Substitutions in a minibinder against a phosphatidylethanolamine-binding protein

A lone histidine marks one edge of an otherwise largely nonpolar site on the target, a phosphatidylethanolamine-binding protein from Actinomycetota, represented here by what may be a single domain. The structures were computed and every statement about binding was inferred from them, with nothing measured.

Target sequence: MPRRYTCEGENVSPPLAVNGVPTRTTSLALLLQDPDAPRGTFTHWMAWDIDPHTTHLTAGEHPTGAAEGRNGFGGTGYGGPCPPRGDHPHRYVLTVYAGDGRPDLAPTATPDDLLRALSGHTLATGTLTGRYGR

Starting binder, 66 residues: MSSRFERAFEEARRLYARRGYRLYRDPEGRIEYEDLRRPGRINVTPFSDDPEEALEQALEQLELER

Predicted complex (target, then binder):
């Protein structure tokens, strides 16, 4: 994970490109999580109801039409990697979901709420892992 | 693009191909990959639109999947 997208840089969402989305897809969702966080998996970015025709996001772009959920910092939308100093680099796992329905979630939805809403409705997924340490 | 970058990209392309992925540059020069063997799988590109950073991430991604 480049420093620009972390708490030590601009702290904005990274650019992304997505391909291979099935034609029956009606929405995309994403989760960016740190499974290596000291108090369990930490959520950096959660979004749903993303336009299924989205192929590219630029740095810091809000996905068109999407709802963004709370991150583990207590804010809404993207909060960049900020691992404890001196830890081994943490993994930051981005998963994109192609769904055949739209999650009907409150703004306070948890990652588990999103995953339950996607259960039985996920046509495809994609995963990208980055590492960052300080 | 420097010849060092081009050599590194060709090496990465070969490593990705052995895993069943096509590593390529799109018309804007971004580094992307796709899984040619698994229909319905979404492909997500590296966390950067800087080609050198994107290539470094692509190589790191292969290391994480070993």
């Amino acid at each position: 994970m480049p420093r620009r997208y972390t708490c030590e840089g601009e702290n904005v969402s990274p650019p992304l490109a997505v391909n291979g989305v099935p034609t029956r897809t009606t929405s995309l969702a994403l989760l960016l999580q740190d499974p290596d966080a000291p108090r369990g998996t930490f959520t950096h970015w959660m979004a749903w109801d993303i336009d299924p025709h989205t192929t590219h996001l630029t740095a810091g772009e809000h996905p068109t039409g999407a709802a963004e959920g709370r991150n583990g910092f207590g804010g809404t939308g993207y909060g960049g990697p900020c691992p404890p100093r001196g830890d081994h680099p943490h993994r930051y796992v981005l998963t994109v979901y192609a769904g055949d329905g739209r999650p009907d979630l409150a703004p306070t939805a948890t990652p588990d709420d999103l995953l339950r809403a996607l259960s039985g409705h996920t046509l495809a997924t994609g995963t990208l892992t980055g590492r960052y340490g300080r | 693009m420097s010849s060092r970058f081009e050599r590194a990209f060709e090496e990465a392309r070969r490593l990705y191909a052995r895993r069943g992925y096509r590593l390529y540059r799109d018309p804007e020069g971004r580094i992307e990959y796709e899984d040619l063997r698994r229909p319905g799988r979404i492909n997500v590109t590296p966390f950067s639109d800087d080609p050198e950073e994107a290539l470094e991430q692509a190589l790191e991604q292969l290391e994480l999947e070993r």

In the starting model, the binder's second strand faced target His56, the following loop lay across the target's strands, and the second helix met both ends of the target chain. Each design was compared with the template, the best design up to that point. All substitutions were in the binder.

1. Consider p.Phe47Leu/p.Glu53Lys/p.Glu60Gln, which was predicted to worsen binding. No reliable pose was obtained. In the template, loop residue Phe47 had nestled among target Met1, Pro14, Leu16, Leu94, Leu128 and Gly130. In the second helix, Glu53 had rested on target Pro2, while Glu60 only grazed the target. Leucine may have underfilled the phenylalanine's pocket, but the accompanying loss of negative charge could also have been responsible.

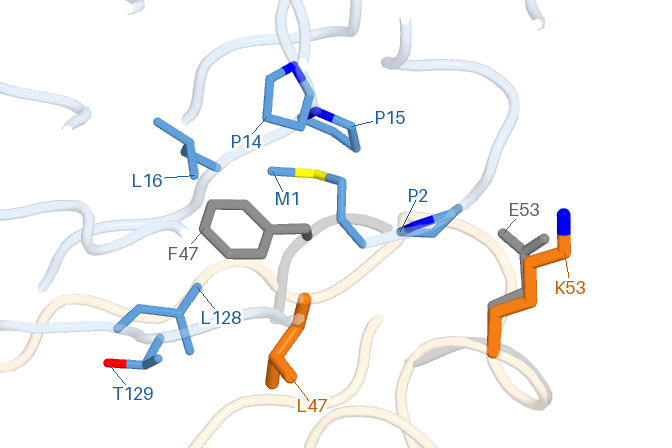
The p.Phe47Leu/p.Glu53Lys variant laid onto the template's pose, with old side chains in gray, new ones in orange, and target residues including Met1, Pro2 and Leu128 in blue. Only one of the repeated predictions is pictured each time, with dashes for its possible hydrogen bonds; some don't hold up in repeat predictions, and the text doesn't count them.

2. The combination p.Asp26His/p.Gly40Met/p.Asn43Trp weakened predicted binding. The model could not place this binder with confidence. Asp26, in the first strand, had been at the fringe of target His56, and Gly40, in the loop, had brushed target Gly20 and Ala124. Asn43 had hydrogen-bonded to target Asn19 through both backbone and side chain. Added bulk may have crowded the loop, although no substitution could be blamed individually.

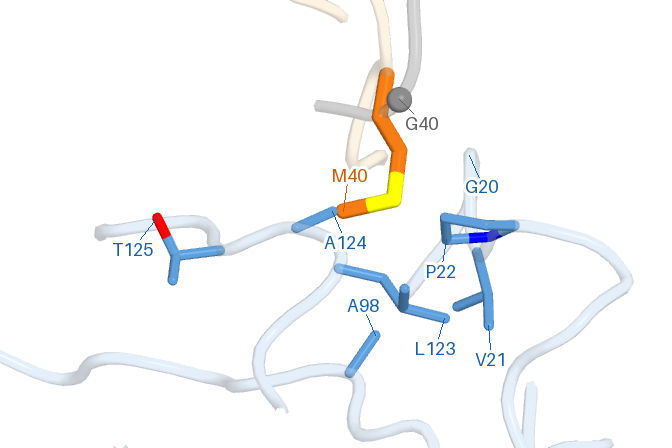
The p.Gly40Met substitution laid onto the template's pose, near target Gly20, Val21 and Ala124.

3. With p.Val44Gly/p.Phe47Ile installed, the binder was predicted to be inferior. Its position on the target became uncertain. Loop residue Val44 had covered target Val96, Gly126 and Leu128, next to the pocket holding Phe47. Glycine removed a side chain and isoleucine replaced a flat ring with a smaller, branched group, so the pair probably stripped away too much hydrophobic packing. The starting design remained the template.

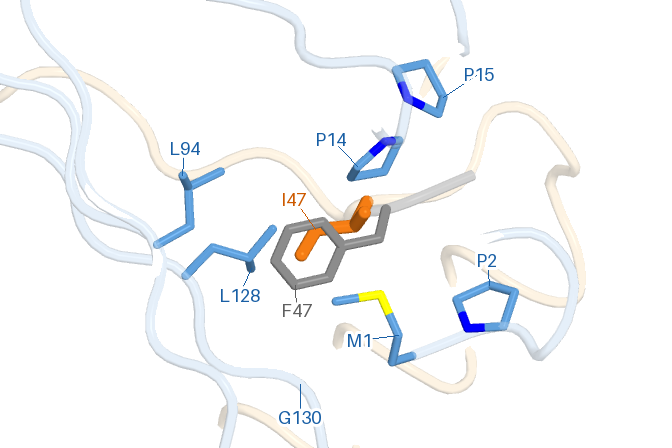
The p.Phe47Ile substitution among target Met1, Pro14, Leu94 and Leu128.

4. Consider p.Glu53Arg, which was computed to worsen binding. This change in the second helix was enough to leave the pose unresolved. Glu53 had packed against target Pro2, which is followed in the sequence by Arg3 and Arg4. A positive side chain may be unwelcome near that basic segment, though no salt bridge had been seen there.

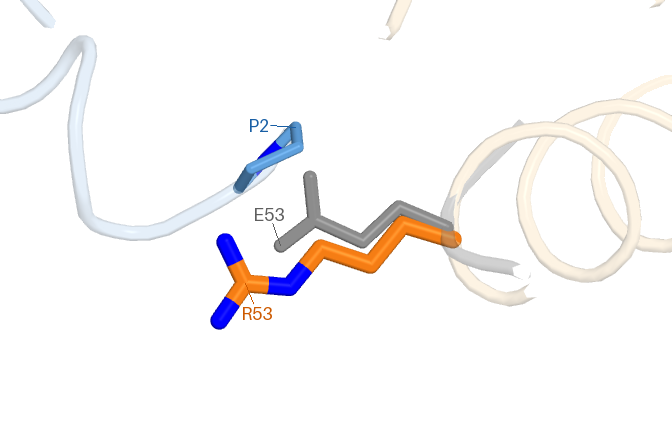
The p.Glu53Arg substitution laid onto the template's pose beside target Pro2.

5. The substitution p.Val44Ile had essentially no effect on predicted binding. Isoleucine kept valine's contacts with target Val96, Gly126 and Leu128 and also reached Leu94 and Thr127, while binder Ile42 lost touch with target Gly126. The patch appeared to accept an extra methylene group without rewarding it, and the template was unchanged.

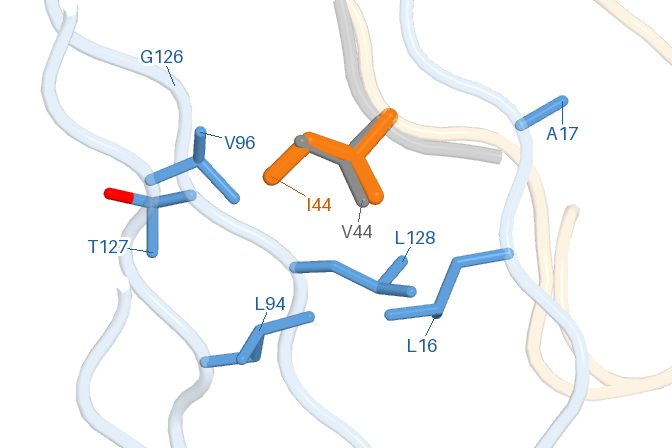
The p.Val44Ile substitution against target Leu94, Val96 and Gly126 to Leu128.

6. With p.Asp26Glu/p.Arg30Trp installed, the binder was predicted to be superior. Where Asp26 had scarcely reached target His56, the longer glutamate formed a hydrogen bond. On the second strand, Arg30 had hydrogen-bonded to and packed against that histidine. Tryptophan gave up the bond but spread over target Pro15, Leu16 and Ala17 as well as His56. The pair plausibly divided the work, with the carboxylate supplying the polar contact and the indole covering nonpolar surface. This design became the template.

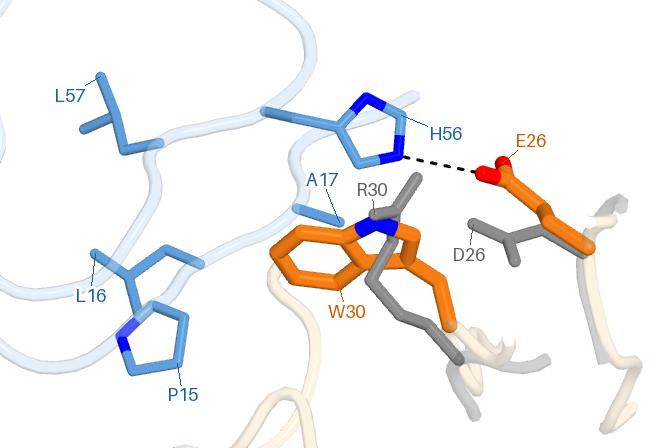
The p.Asp26Glu/p.Arg30Trp pair beside target Pro15, Leu16, Ala17 and His56.

7. Consider p.Thr45Leu/p.Asp49Ser/p.Glu60Asp, which was predicted to worsen binding greatly. No dependable pose emerged. Loop residue Thr45 had packed on target Ala17 and bonded to its backbone through both main chain and hydroxyl. Asp49 had leaned on target Pro15, and Glu60 had been peripheral. Leucine cannot supply the hydroxyl bond, which offered one explanation, but its effect was not separated from the others.

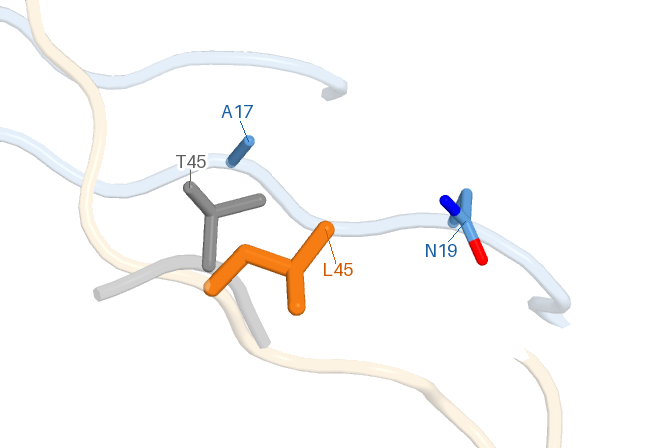
The p.Thr45Leu substitution near target Ala17 and Asn19.

8. The pair p.Val44Ile/p.Gln61Asn improved predicted binding. Ile44 added target Thr127 to valine's contacts. In the second helix, the shorter Asn61 preserved glutamine's packing on target Leu128 and its bond to the Thr129 backbone. Elsewhere, binder Tyr33 and Glu60 gained hydrogen bonds to the backbones of target Thr127 and Arg131, respectively, and binder Arg41 gained one to target Thr125. Binder Glu32 lost its bonds to target Asn19 and His56, and binder Asn43 lost its side-chain bond to Asn19. The binder seemed to have settled toward the target's last strand. Ile44 alone had been neutral on an earlier template, suggesting a role for Asn61 or the combination. Both were carried forward.

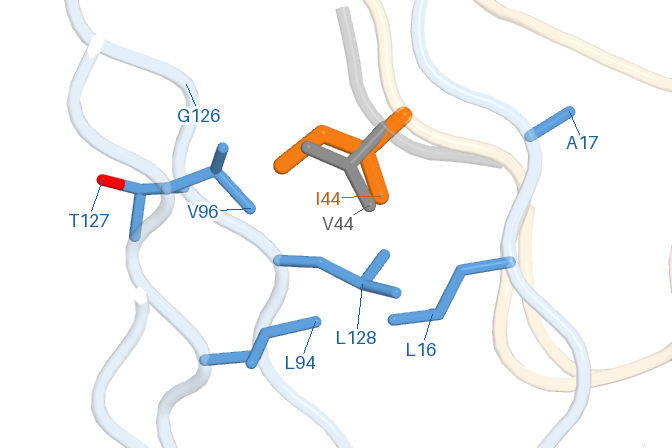
The p.Val44Ile substitution over target Val96, Gly126, Thr127 and Leu128.

9. With p.Gln57Glu installed, the binder was predicted to be inferior. In the second helix, glutamate and glutamine both packed on target Met1 and Pro2 and bonded to the Met1 backbone, so local contacts did not explain the result. Farther away, the bonds from binder Tyr33 to target Thr127 and from binder Gly40 to target Thr125 disappeared. Binder Glu32 regained its bond to target Asn19, and binder Ile42 shifted from target Gly20 to Ala98 and Ala124. The substitution was set aside.

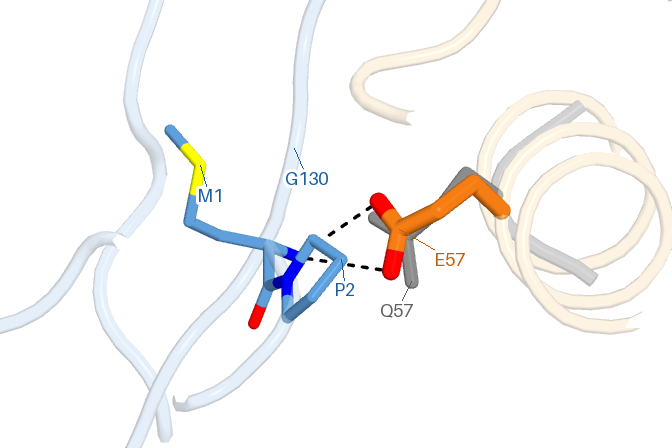
The p.Gln57Glu substitution beside target Met1, Pro2 and Gly130.

10. Consider p.Glu32Phe/p.Asn43Gln/p.Gln57Glu, which was computed to improve binding. On the second strand, Glu32 had touched only target Ala17, whereas phenylalanine extended across Ala17, Val18 and Asn19. Gln43 kept the packing and backbone bond with target Asn19, and Glu57 kept the contacts of Gln57. Binder Tyr24 gained a bond to target Asn19, and binder Ile42 moved from target Gly20 to Val18 and Ala124, while the bonds from binder Gly40 and Glu60 were lost. Since Glu57 alone had been unfavorable, the broader coverage by Phe32 was a likely contributor, though it was not isolated here. All three entered the template.

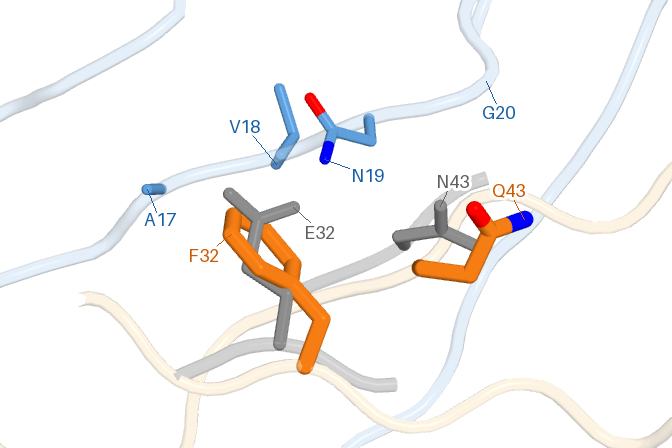
The p.Glu32Phe/p.Asn43Gln pair along target Ala17 to Gly20.

11. The substitution p.Glu53Val weakened predicted binding. Valine still packed on target Pro2, and binder Phe47 even gained contact with target Thr129, so the contacts gave no clear cause. Lysine, arginine and valine at position 53 had all removed a negative charge, consistent with a preference for an acid near the target's basic N-terminal segment. Valine's modest helix propensity may also have mattered.

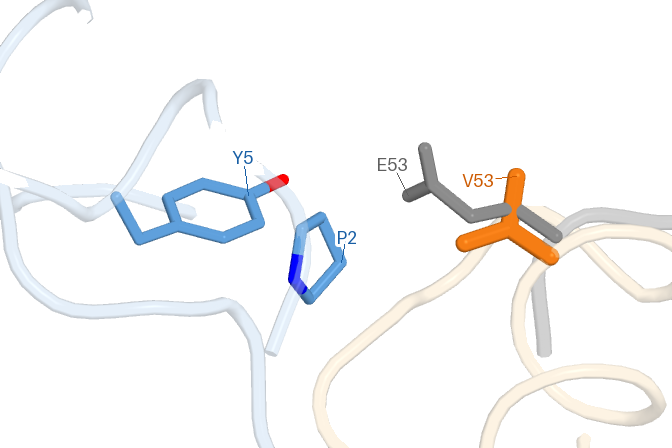
The p.Glu53Val substitution near target Pro2 and Tyr5.

12. With p.Trp30Leu/p.Phe32Ile installed, the binder was predicted to be far inferior. Leu30 only skimmed target Ala17 and His56, abandoning most of the surface that tryptophan had covered. Ile32 retained target Ala17 but not Val18 or Asn19, and binder Ile42 also lost Val18. Hydrophobicity alone seemed insufficient on the second strand, where the aliphatic side chains lacked the breadth of the rings.

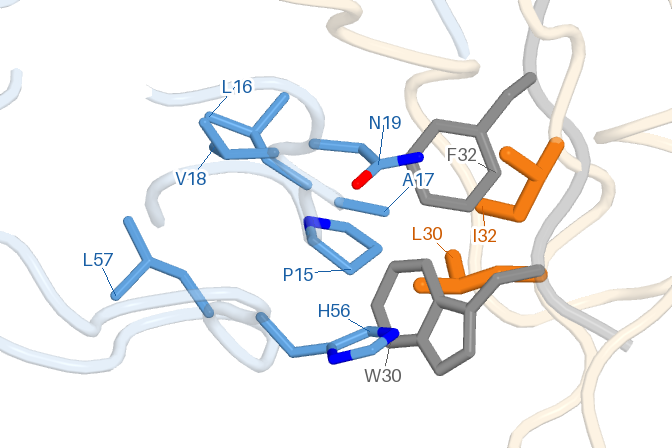
The p.Trp30Leu/p.Phe32Ile pair facing target Pro15 to Asn19 and His56.

13. Consider p.Phe32Ile/p.Pro46Ala/p.Glu60Leu, which was predicted to worsen binding sharply. Ile32 made only glancing contact with target Ala17 and Asn19. Binder Tyr24 lost its bond to Asn19, and binder Ile42 exchanged target Val18 for Ala98. Ala46, like the proline, remained marginal to target Pro15 and Leu128, and Leu60 merely grazed target Arg131, where glutamate had made no stable contact. Loss of the ring was the most visible change, but removing proline may also have loosened the loop.

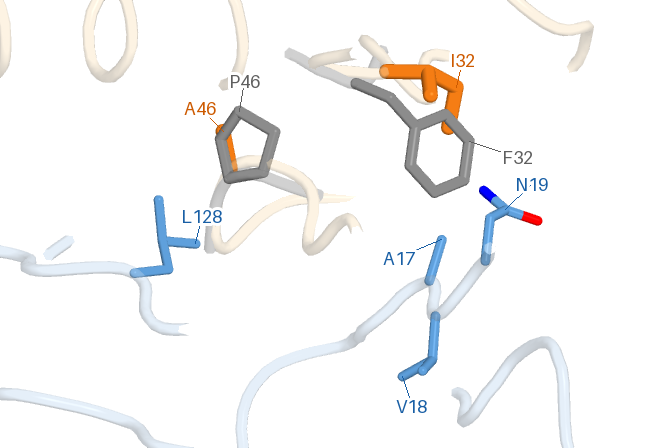
The p.Phe32Ile/p.Pro46Ala pair with target Ala17, Val18, Asn19 and Leu128.

14. The substitution p.Ile44Tyr greatly weakened predicted binding. Tyrosine kept isoleucine's contacts, reached target Val18 and hydrogen-bonded to the backbones of target Gly126 and Thr127. Binder Phe47 also picked up target Thr129. These added contacts did not account for the decline. A large ring with a polar tip may have been strained in a space that suited valine and isoleucine.

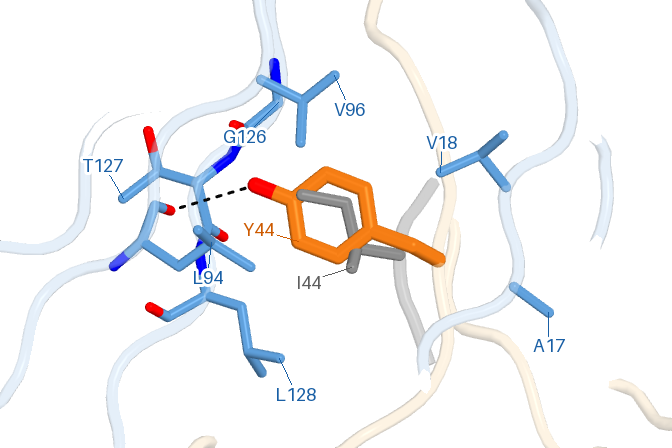
The p.Ile44Tyr substitution among target Val18, Val96, Gly126 and Thr127.

15. With p.Phe32Gly installed, the binder was predicted to be inferior. Glycine made no lasting contact where the ring had covered target Ala17, Val18 and Asn19. This single change supported a contribution from Phe32, through packing or through stability of the binder's strand. The decline was smaller than in designs 12 and 13, hinting that their other substitutions had added to the cost.

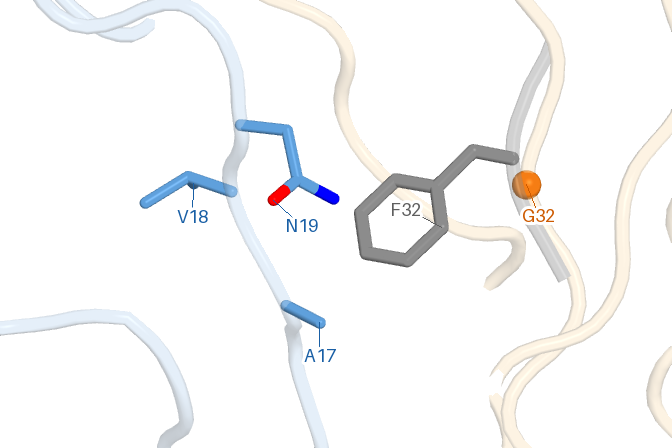
The p.Phe32Gly substitution opposite target Ala17, Val18 and Asn19.

16. Consider p.Thr45Ser, which was computed to improve binding. Serine preserved threonine's packing on target Ala17 and its main-chain and hydroxyl bonds to that residue's backbone. Binder Gln43 stopped packing on target Asn19. The contacts did not explain the gain, although a small hydroxyl-bearing residue may fit best here, in keeping with the leucine result in design 7. Ser45 was retained.

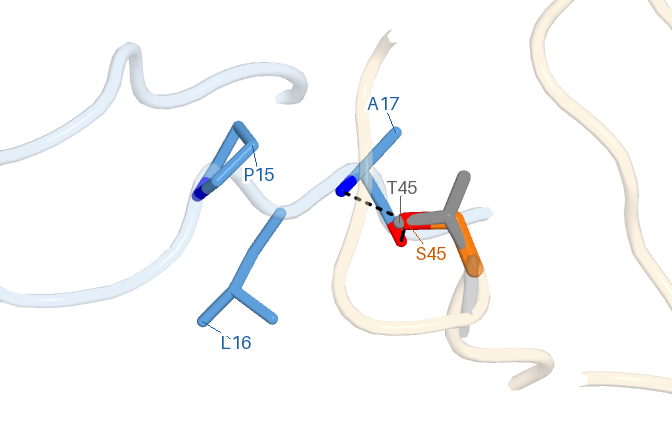
The p.Thr45Ser substitution beside target Pro15, Leu16 and Ala17.

Design 16 was the best overall, with a confidently modelled interface and far better predicted binding than the starting design. It carried p.Asp26Glu/p.Arg30Trp/p.Glu32Phe/p.Asn43Gln/p.Val44Ile/p.Thr45Ser/p.Gln57Glu/p.Gln61Asn.

Final binder: MSSRFERAFEEARRLYARRGYRLYREPEGWIFYEDLRRPGRIQISPFSDDPEEALEEALENLELER

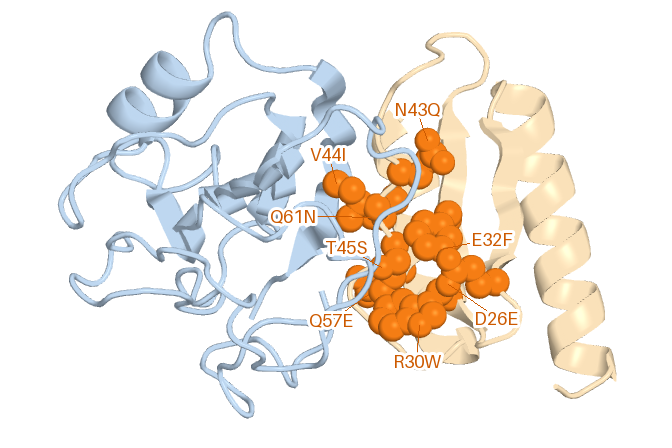
The whole final complex, with the target in pale blue, the binder in pale orange and side chains that differ from the start as orange spheres.

The predictions favored a binder whose loop made backbone hydrogen bonds from positions 42, 43 and 45 to target Thr125, Asn19 and Ala17, respectively. Within that loop, they favored isoleucine or valine at 44, serine at 45 and retention of Phe47 in its hydrophobic pocket, although Phe47 was never changed alone. On the strands, they favored broad rings at 30 and 32 over target Pro15 to Asn19, with Glu26 reaching target His56. In the second helix, they favored Glu53 beside target Pro2 and, together with Ile44, Asn61 against the target Thr129 backbone. Glu57 was accepted only alongside other changes. The models argued against shrinking the aromatic residues, placing tyrosine at 44 or replacing the acid at 53 with a basic or branched side chain, and, less certainly, against adding bulk at 40, 43 or 45.